# Reading the interface between a minibinder and an anti-sigma factor antagonist

An isoleucine stands out on one helix of the target, a bacterial anti-sigma factor antagonist, and in the starting complex both helices of a 94-residue minibinder leaned against it. The structures and binding outcomes described here all came from computational prediction, not from measurement.

Target sequence: MSLTIECQERDNGAVIIDVRGEITFENSDILRDKLNELCDQGRCRLIIDLASLKYMSSAGMGVLVHGLKKTRQGKGDLRLVNLSAKMRRVFLITQFTHHFAVYNTLEDAVKSFATATEGGTPFPSTKSSQQ

Starting binder sequence: GMSEELLERFEELLEKSMEIWKDLVEIVFKRYLEGPSDTEAQKKLYRFYIRFLDKQIQIFAFVEGDVDGDEEELEKLQEAMEEFKEEVERLKRQ

In silico complex, binder last:
Amino acid sequence: MSLTIECQERDNGAVIIDVRGEITFENSDILRDKLNELCDQGRCRLIIDLASLKYMSSAGMGVLVHGLKKTRQGKGDLRLVNLSAKMRRVFLITQFTHHFAVYNTLEDAVKSFATATEGGTPFPSTKSSQQ
Amino acid sequence: GMSEELLERFEELLEKSMEIWKDLVEIVFKRYLEGPSDTEAQKKLYRFYIRFLDKQIQIFAFVEGDVDGDEEELEKLQEAMEEFKEEVERLKRQ
Repeated sequence: MSLTIECQERDNGAVIIDVRGEITFENSDILRDKLNELCDQGRCRLIIDLASLKYMSSAGMGVLVHGLKKTRQGKGDLRLVNLSAKMRRVFLITQFTHHFAVYNTLEDAVKSFATATEGGTPFPSTKSSQQ
Repeated sequence: GMSEELLERFEELLEKSMEIWKDLVEIVFKRYLEGPSDTEAQKKLYRFYIRFLDKQIQIFAFVEGDVDGDEEELEKLQEAMEEFKEEVERLKRQ
């Protein structure tokens, strides 16, 4: 199964990472390496768009946790958008909603970096906590 | 398909895994996400975390009906969950 990653930088410095296909144990390093590359370049305001992702292994979920660590070390964040219904259920059972800001639309995720440090509308109505 | 009895046993195992996971997430948040990078302890914690998630997702797939399970698979996953619970309890004491 293939994994395709495309990146687009927005005017506010947020980078949208479009992930397509499947993230398996064998290919999860592709996403990890991309996240490391972006953070090493100082681009630590990252949004992963999951609309076209069909499957994510536990290794892929580990890559998300790694990316969260890297972005926060760079004083940014790793935010998510467009979870499928199946991925949403996996996120709930694994309690990933405790760690990631999740948005319903790409524009809300982008605005979350532009208008307030922690001011996005988390999906479903969960906000990131900085208290 | 799985019998109703077997499905209920997978559902119970999923609930047990969620209790173990609640404790493990706290450890991961404190030691991996907020700690210094790249220590051997952090690498071991990260690998353990991925192994646990792999088994939890397998249990969830059986509960959701994505794949059919059997008694042998249930018993292997029950044993794995007991081993994970013991390791998480050990980690909590560190």

That isoleucine was target Ile93. The binder's first helix ran from there past target His99 to Lys69, where a loop turned the chain around. The second helix came back across target Gly62 and Ser58 and ended near Arg89 and Lys86. Each round mutated the best design so far, and its mutations were carried forward only if the variant ranked higher.

## The two helices and their connecting loop

Round 1 combined L14R/Y49I/D54Q and gave a poorer predicted binder than the start. Binder Leu14, in the first helix, had rested on target Ile93. In the second helix, Tyr49 had covered target Val65 and Phe96, and Asp54 had lain against target Phe25. The variant could not be placed reliably, so its contacts are unknown. Losing an aromatic ring over a nonpolar patch may have hurt, but no single mutation can be blamed.

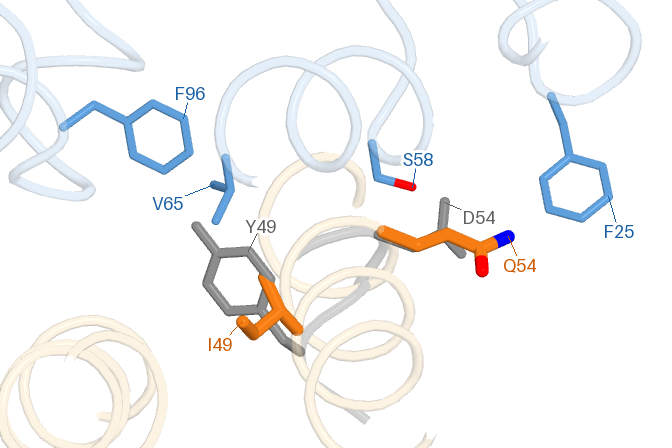
Y49I and D54Q near target Phe25, Ser58, Val65 and Phe96, with old side chains in gray, new ones in orange and target residues in blue. The close-ups each come from a single predicted structure, whose polar contacts are dashed; a bond that most other predictions lack is treated as absent in the text.

In round 2, V25I was computed to be neutral. Valine and isoleucine at this first-helix position both lay against target His99, and the extra carbon found no new partner.

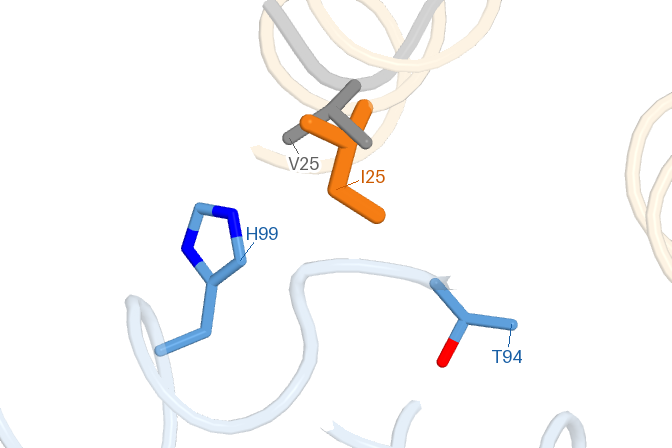
V25I beside target Thr94 and His99.

Round 3 tried K22Y/L33D/Q42D, which was computed to be unfavorable. In the first helix, Lys22 had grazed target Gln95, and Leu33 had sat at the fringe of target Val65, Leu68, Lys69 and His99. Gln42, in the second helix, had hydrogen-bonded to target Lys69. No dependable arrangement of the new complex emerged. One possible cost was placing aspartate, which prefers to stay hydrated, beside the target's valine and leucine.

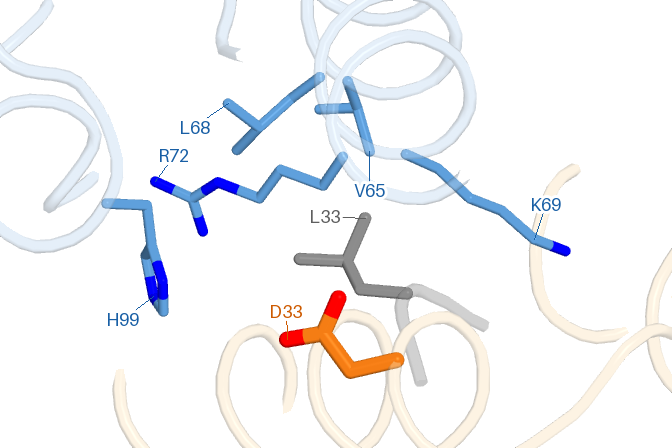
L33D among target Val65, Leu68, Lys69, Arg72 and His99.

L14W, in round 4, left predicted binding about the same. Tryptophan rested on target Ile93 as leucine had. Elsewhere, binder Leu53 gained contact with target Ser58 and Met61, while binder Trp21 left target Gln95 and binder Asp66 lost its salt bridge to target Lys86. The large ring evidently fitted, and the gains and losses may have cancelled.

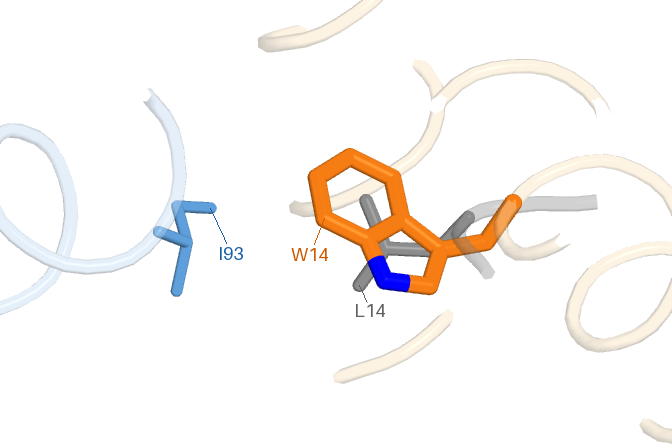
L14W next to target Ile93.

Round 5 introduced L33E/Y46L/I50L, and the result was a poorer predicted binder. In the second helix, Tyr46 had lain over target Gly62 and hydrogen-bonded to its backbone, while Ile50 had touched target Phe25, Ser58 and Gly62. Glycine leaves a hollow on a helix surface, exposing backbone that tyrosine can both cover and bond to. A leucine side chain cannot make that bond, and glutamate at binder position 33 again put an acid near nonpolar target residues. Both explanations are tentative, since the variant's position on the target was uncertain.

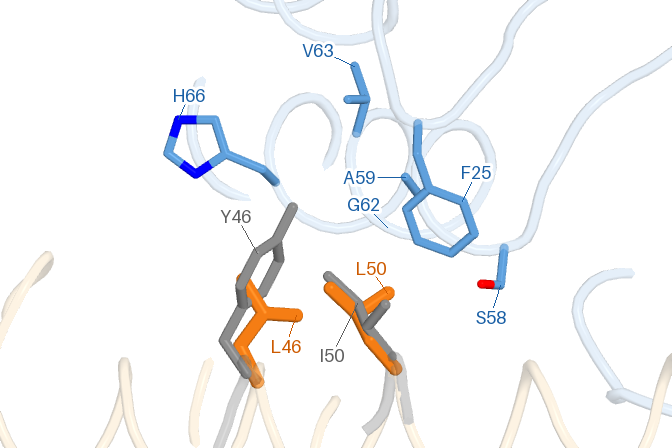
I50L and Y46L with target Phe25, Ser58, Gly62, Val63 and His66.

The loop mutation G35Q made neither a better nor a poorer predicted binder in round 6. Glycine had only brushed target Lys69, and glutamine stayed at the margins of Lys69 and Gln73. The backbones of binder Pro36 and Ser37 gained hydrogen bonds to target Gln73 and Lys69, respectively, but binder Gln42 lost its bond to that lysine. The starting sequence remained the best design so far.

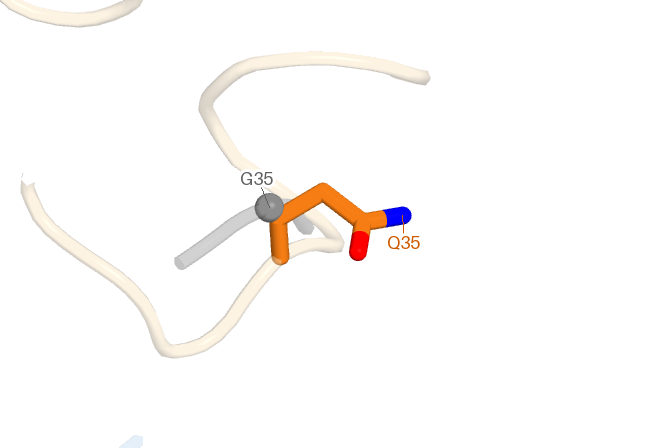
G35Q in the binder, with no target residue near enough to be drawn.

## Around target Met61, Arg89 and Thr94

Round 7 made the single mutation I57L and produced a far better predicted binder. Isoleucine at this second-helix position had contacted target Ser58, whereas leucine also reached target Met61. One turn away, binder Leu53 settled against the same residues, and binder Tyr46 gained a hydrogen bond to the backbone of target Val63. Binder Trp21 lost contact with target Gln95.

Leucine and isoleucine are isomers, but leucine branches farther from the backbone and is more comfortable in a helix. That shape probably fitted better against the flexible, nonpolar methionine. The new Leu53 contacts seem insufficient as an explanation, since they had also appeared in round 4 without a net benefit. The I57L variant became the best design so far.

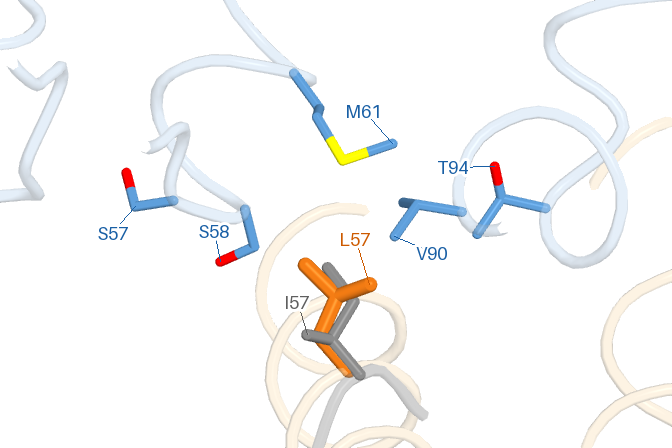
I57L with target Ser57, Ser58, Met61, Val90 and Thr94.

F29Y/Q42Y/F60W, in round 8, was computed to be strongly unfavorable. Binder Tyr29 kept phenylalanine's contact with target His99, and Trp60, late in the second helix, still lay on target Arg89, Val90 and Ile93. Binder Tyr42, however, gave up glutamine's hydrogen bond to target Lys69 and found no stable partner. Binder Leu57 also came away from target Met61. The bulkier rings may have propped the second helix out of position, though their separate effects are unknown. All three mutations were dropped.

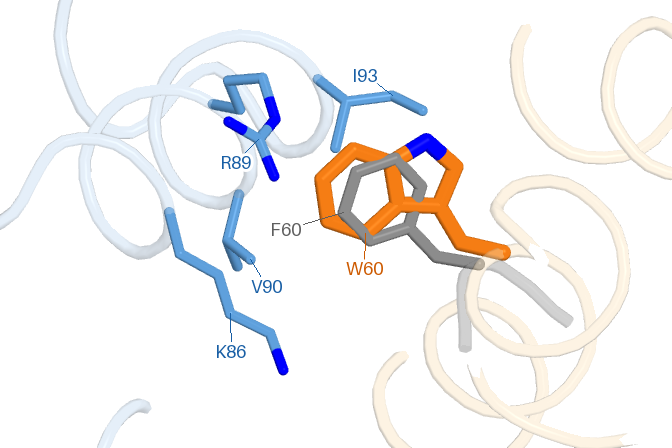
F60W against target Lys86, Arg89, Val90 and Ile93.

In round 9, W21A was computed to be favorable. Tryptophan in the first helix had pressed on target Thr94 and hydrogen-bonded to its backbone, while alanine hardly reached target Ile93, Thr94 or Gln95. Its neighbors engaged instead: binder Leu14 with target Ile93, and binder Lys22 and Val25 with target Gln95. On the second helix, Tyr49, Ile50 and Leu53 lost contact with target Val65, Gly62 and Met61, respectively.

Removing the ring plausibly let the first helix sit more comfortably. A side chain can make reasonable contacts of its own while obstructing those around it. W21A was carried forward with I57L.

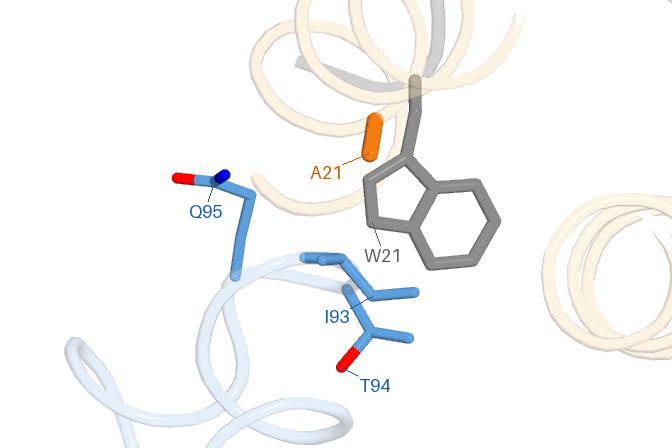
W21A facing target Ile93, Thr94 and Gln95.

Round 10 tested D66T, with no appreciable change in predicted binding. Aspartate, in the loop after the second helix, had formed a salt bridge with target Lys86, which threonine scarcely touched. Binder Glu64 took up a salt bridge to that lysine and may have compensated. Asp66 was retained.

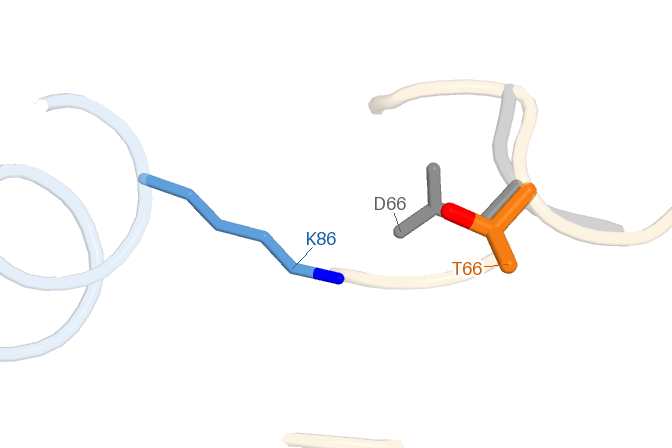
D66T near target Lys86.

A much poorer predicted binder came from L53M/D54L/E64F in round 11. All three positions lay in the second helix. Met53 contacted target Met61 and Phe96 in place of leucine's partners, Ser58 and Thr94. Binder Leu54 lay on target Phe25, which aspartate had by then only skimmed. Binder Phe64 rested against target Arg89 but could not preserve glutamate's salt bridge.

Binder Tyr32 and Tyr46 also lost their hydrogen bonds to target His66 and the Val63 backbone, and binder Leu57 separated from target Met61, as in round 8. The added nonpolar surface apparently did not repay the disturbed fit, and the set was discarded.

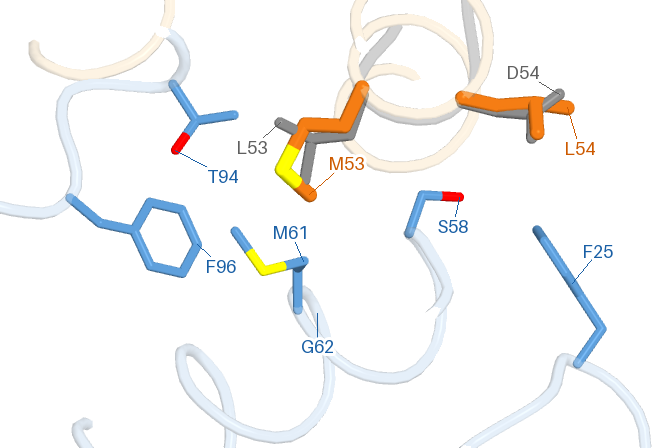
L53M and D54L with target Phe25, Ser58, Met61, Thr94 and Phe96.

## From target Lys69 and His99 across to Lys86

Round 12 brought together V25S/L33V/G35P and yielded a better predicted binder. Binder Val25 had leaned on target Gln95 and His99, whereas serine hydrogen-bonded to the histidine. Binder Val33 kept the contacts with target Leu68 and Lys69 that leucine was making by this stage. In the loop, glycine had lacked a steady partner, but Pro35 bonded through its backbone to target Lys69.

Binder Phe29 also gained target Val65 and Phe100, and binder Ala21 closed onto target Thr94. In exchange, binder Tyr32, Gln42 and Tyr46 lost hydrogen bonds to target His66, Lys69 and Val63, respectively. Smaller side chains may have let the first helix approach more closely while proline steadied the loop, but the credit belongs to the group. All three joined the best design so far.

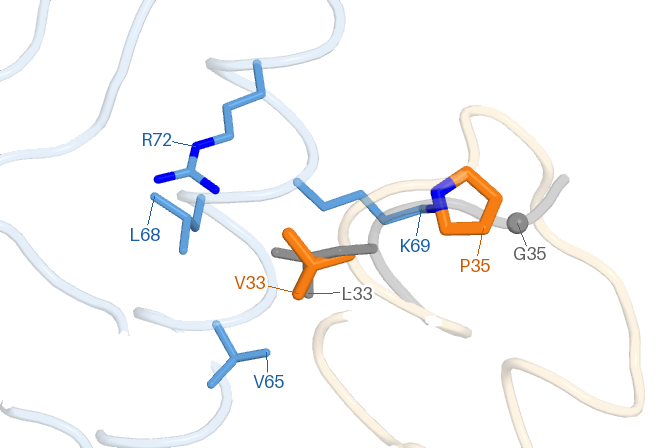
L33V and G35P beside target Val65, Leu68, Lys69 and Arg72.

E64W was computed to be neutral in round 13. The binder traded its salt bridge with target Arg89 for tryptophan contacts with target Lys86 and Arg89. Aromatic rings can lie favorably along long, positively charged side chains, which may explain the even exchange. This also suggests that the lost salt bridge alone did not account for round 11. Glu64 stayed.

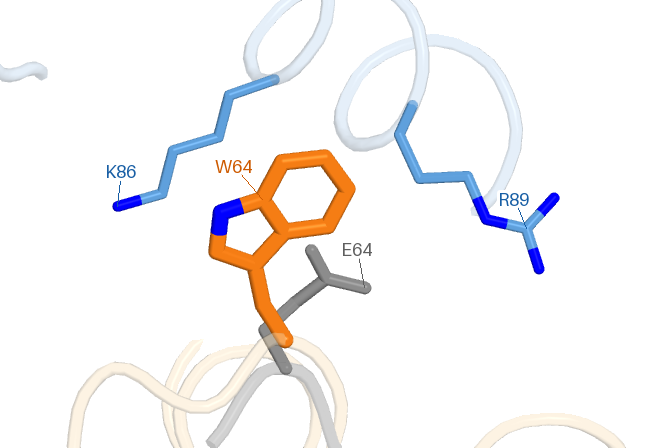
E64W alongside target Lys86 and Arg89.

In round 14, K22S gave a comparable predicted binder and was not kept. Serine touched target Gln95 as lysine had, so neither length nor positive charge seemed necessary at this first-helix position.

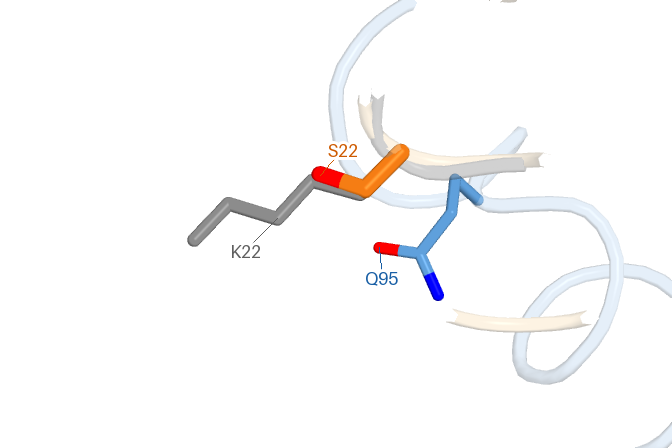
K22S next to target Gln95.

Round 15 applied F29L/V33M/Q56R, a combination computed to be unfavorable. Binder Phe29 had spanned target Val65, Leu68, His99 and Phe100, but leucine reached only His99. Binder Met33 added target Val65 to valine's contacts. In the second helix, Arg56 preserved glutamine's hydrogen bond to the backbone of target Ile93 and still lay against that residue, but lost target Thr94.

Binder Met18, Ala21 and Ser25 gained interactions with target Gln95, while the loop from Pro35 to Ser37 lost its backbone bonds to target Lys69 and Gln73. A reasonable inference is that the first helix shifted, leaving the nonpolar patch less well filled and the loop displaced. The set was not carried forward.

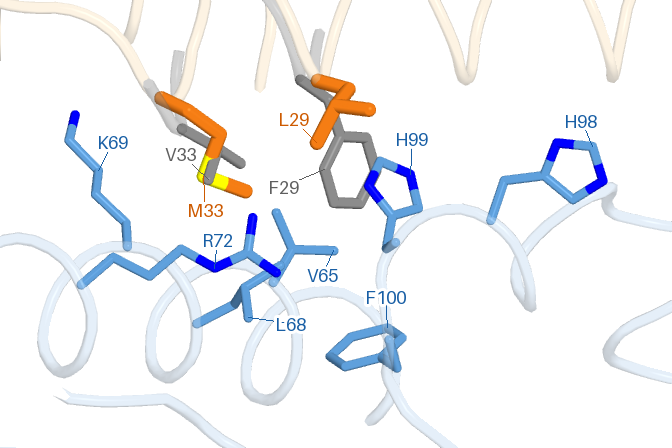
F29L and V33M among target Val65, Leu68, Lys69, His99 and Phe100.

## The rim of the interface

With F60L in round 16, predicted binding was essentially unchanged. Phenylalanine had contacted target Lys86, Arg89, Val90 and Ile93, and leucine kept only the nonpolar Val90 and Ile93. Binder Glu64 now lay against target Arg89, and binder Tyr32 regained its hydrogen bond to target His66. Covering the nonpolar residues may be the main job of binder position 60. Phenylalanine remained in place.

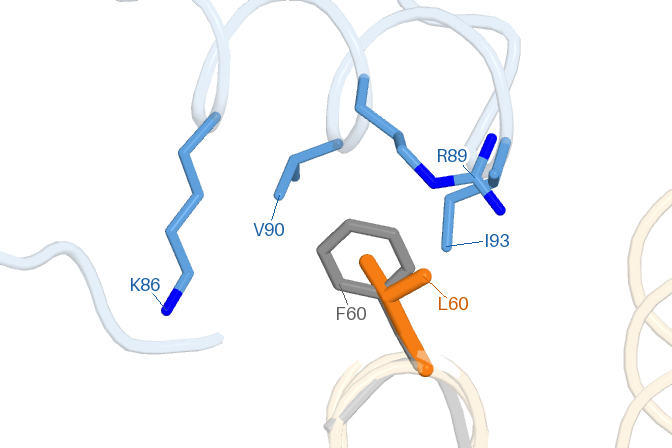
F60L with target Lys86, Arg89, Val90 and Ile93.

Round 17 tried E26F, which was computed to be neither favorable nor unfavorable. Both side chains at this first-helix position made only glancing contact with target His99, so the ring apparently had little to bury itself against. It was not adopted.

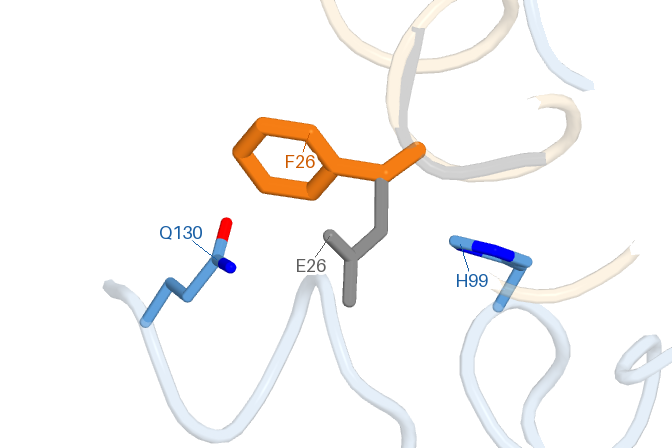
E26F near target His99 and Gln130.

S37A, in round 18, produced an equivalent predicted binder. This loop residue hydrogen-bonded to target Lys69 through its backbone both before and after, which probably made the hydroxyl dispensable. Serine was kept.

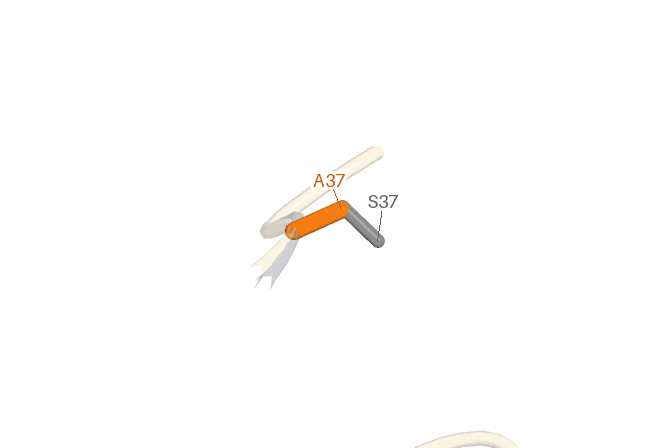
S37A in the binder, with no target residue within drawing distance.

In round 19, E26K was computed to be neutral and was set aside. Lysine, like glutamate, hardly met target His99. Indifference to a charge reversal, as to an aromatic ring, suggests that this position faced mostly solvent.

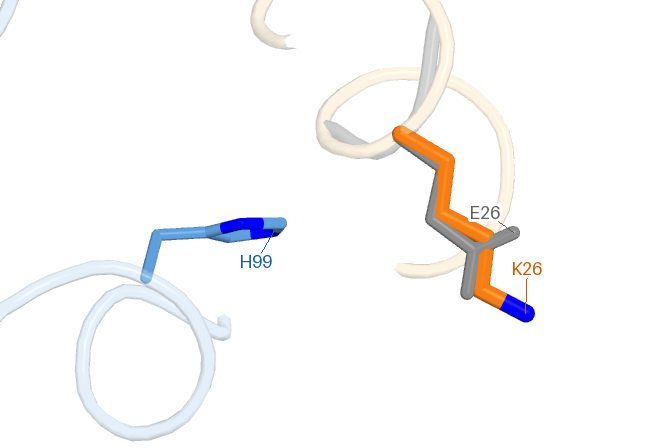
E26K beside target His99.

## The interface as a whole

The best design overall was the round 12 variant, carrying W21A/V25S/L33V/G35P/I57L. It was a far better predicted binder than the start, and its interface was modelled with confidence.

Final binder sequence: GMSEELLERFEELLEKSMEIAKDLSEIVFKRYVEPPSDTEAQKKLYRFYIRFLDKQLQIFAFVEGDVDGDEEELEKLQEAMEEFKEEVERLKRQ

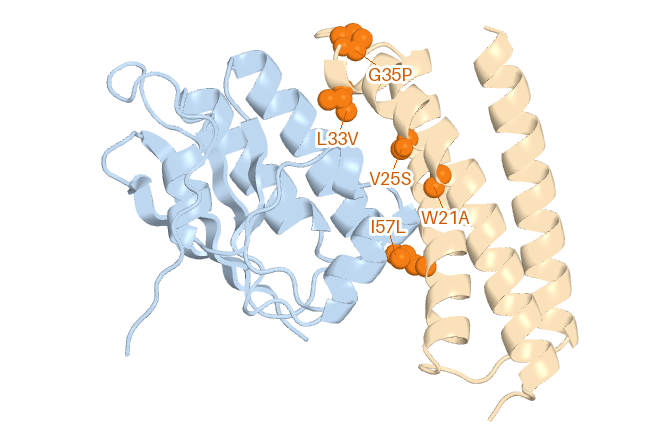
The whole final complex, with the target in pale blue, the binder in pale orange and the side chains that differ from the start as orange spheres.

Along the binder's second helix, the predictions favored a closely fitted nonpolar face. Leucine at position 57, which ended up against target Ser58, Met61 and Val90, gave the clearest gain from one mutation. Binder Tyr49, Ile50 and Leu53 extended that face, and either phenylalanine or leucine at 60 covered target Val90 and Ile93. Binder Tyr46 and Gln56 added hydrogen bonds to the target backbone at Gly62 and Ile93.

Along the first helix, they favored a small residue at 21, opposite target Thr94, and the combination of serine at 25, valine at 33 and proline at 35 in the adjoining loop. In that setting, binder Phe29 filled the patch around target Val65 and Phe100, and the loop backbone bonded to target Lys69 and Gln73. Binder positions 14, 22, 26 and 37 tolerated the single mutations tried, as did the acids at 64 and 66 opposite target Arg89 and Lys86.

The warnings are less certain, because every unfavorable variant carried several mutations. The predictions disfavored sets that put an acid at binder position 33, replaced the rings at 29, 46 or 49 with aliphatic side chains, or enlarged positions 42 and 60 together. Above all, they favored keeping binder Leu57 against target Met61, a contact that was lost in both of the steepest declines.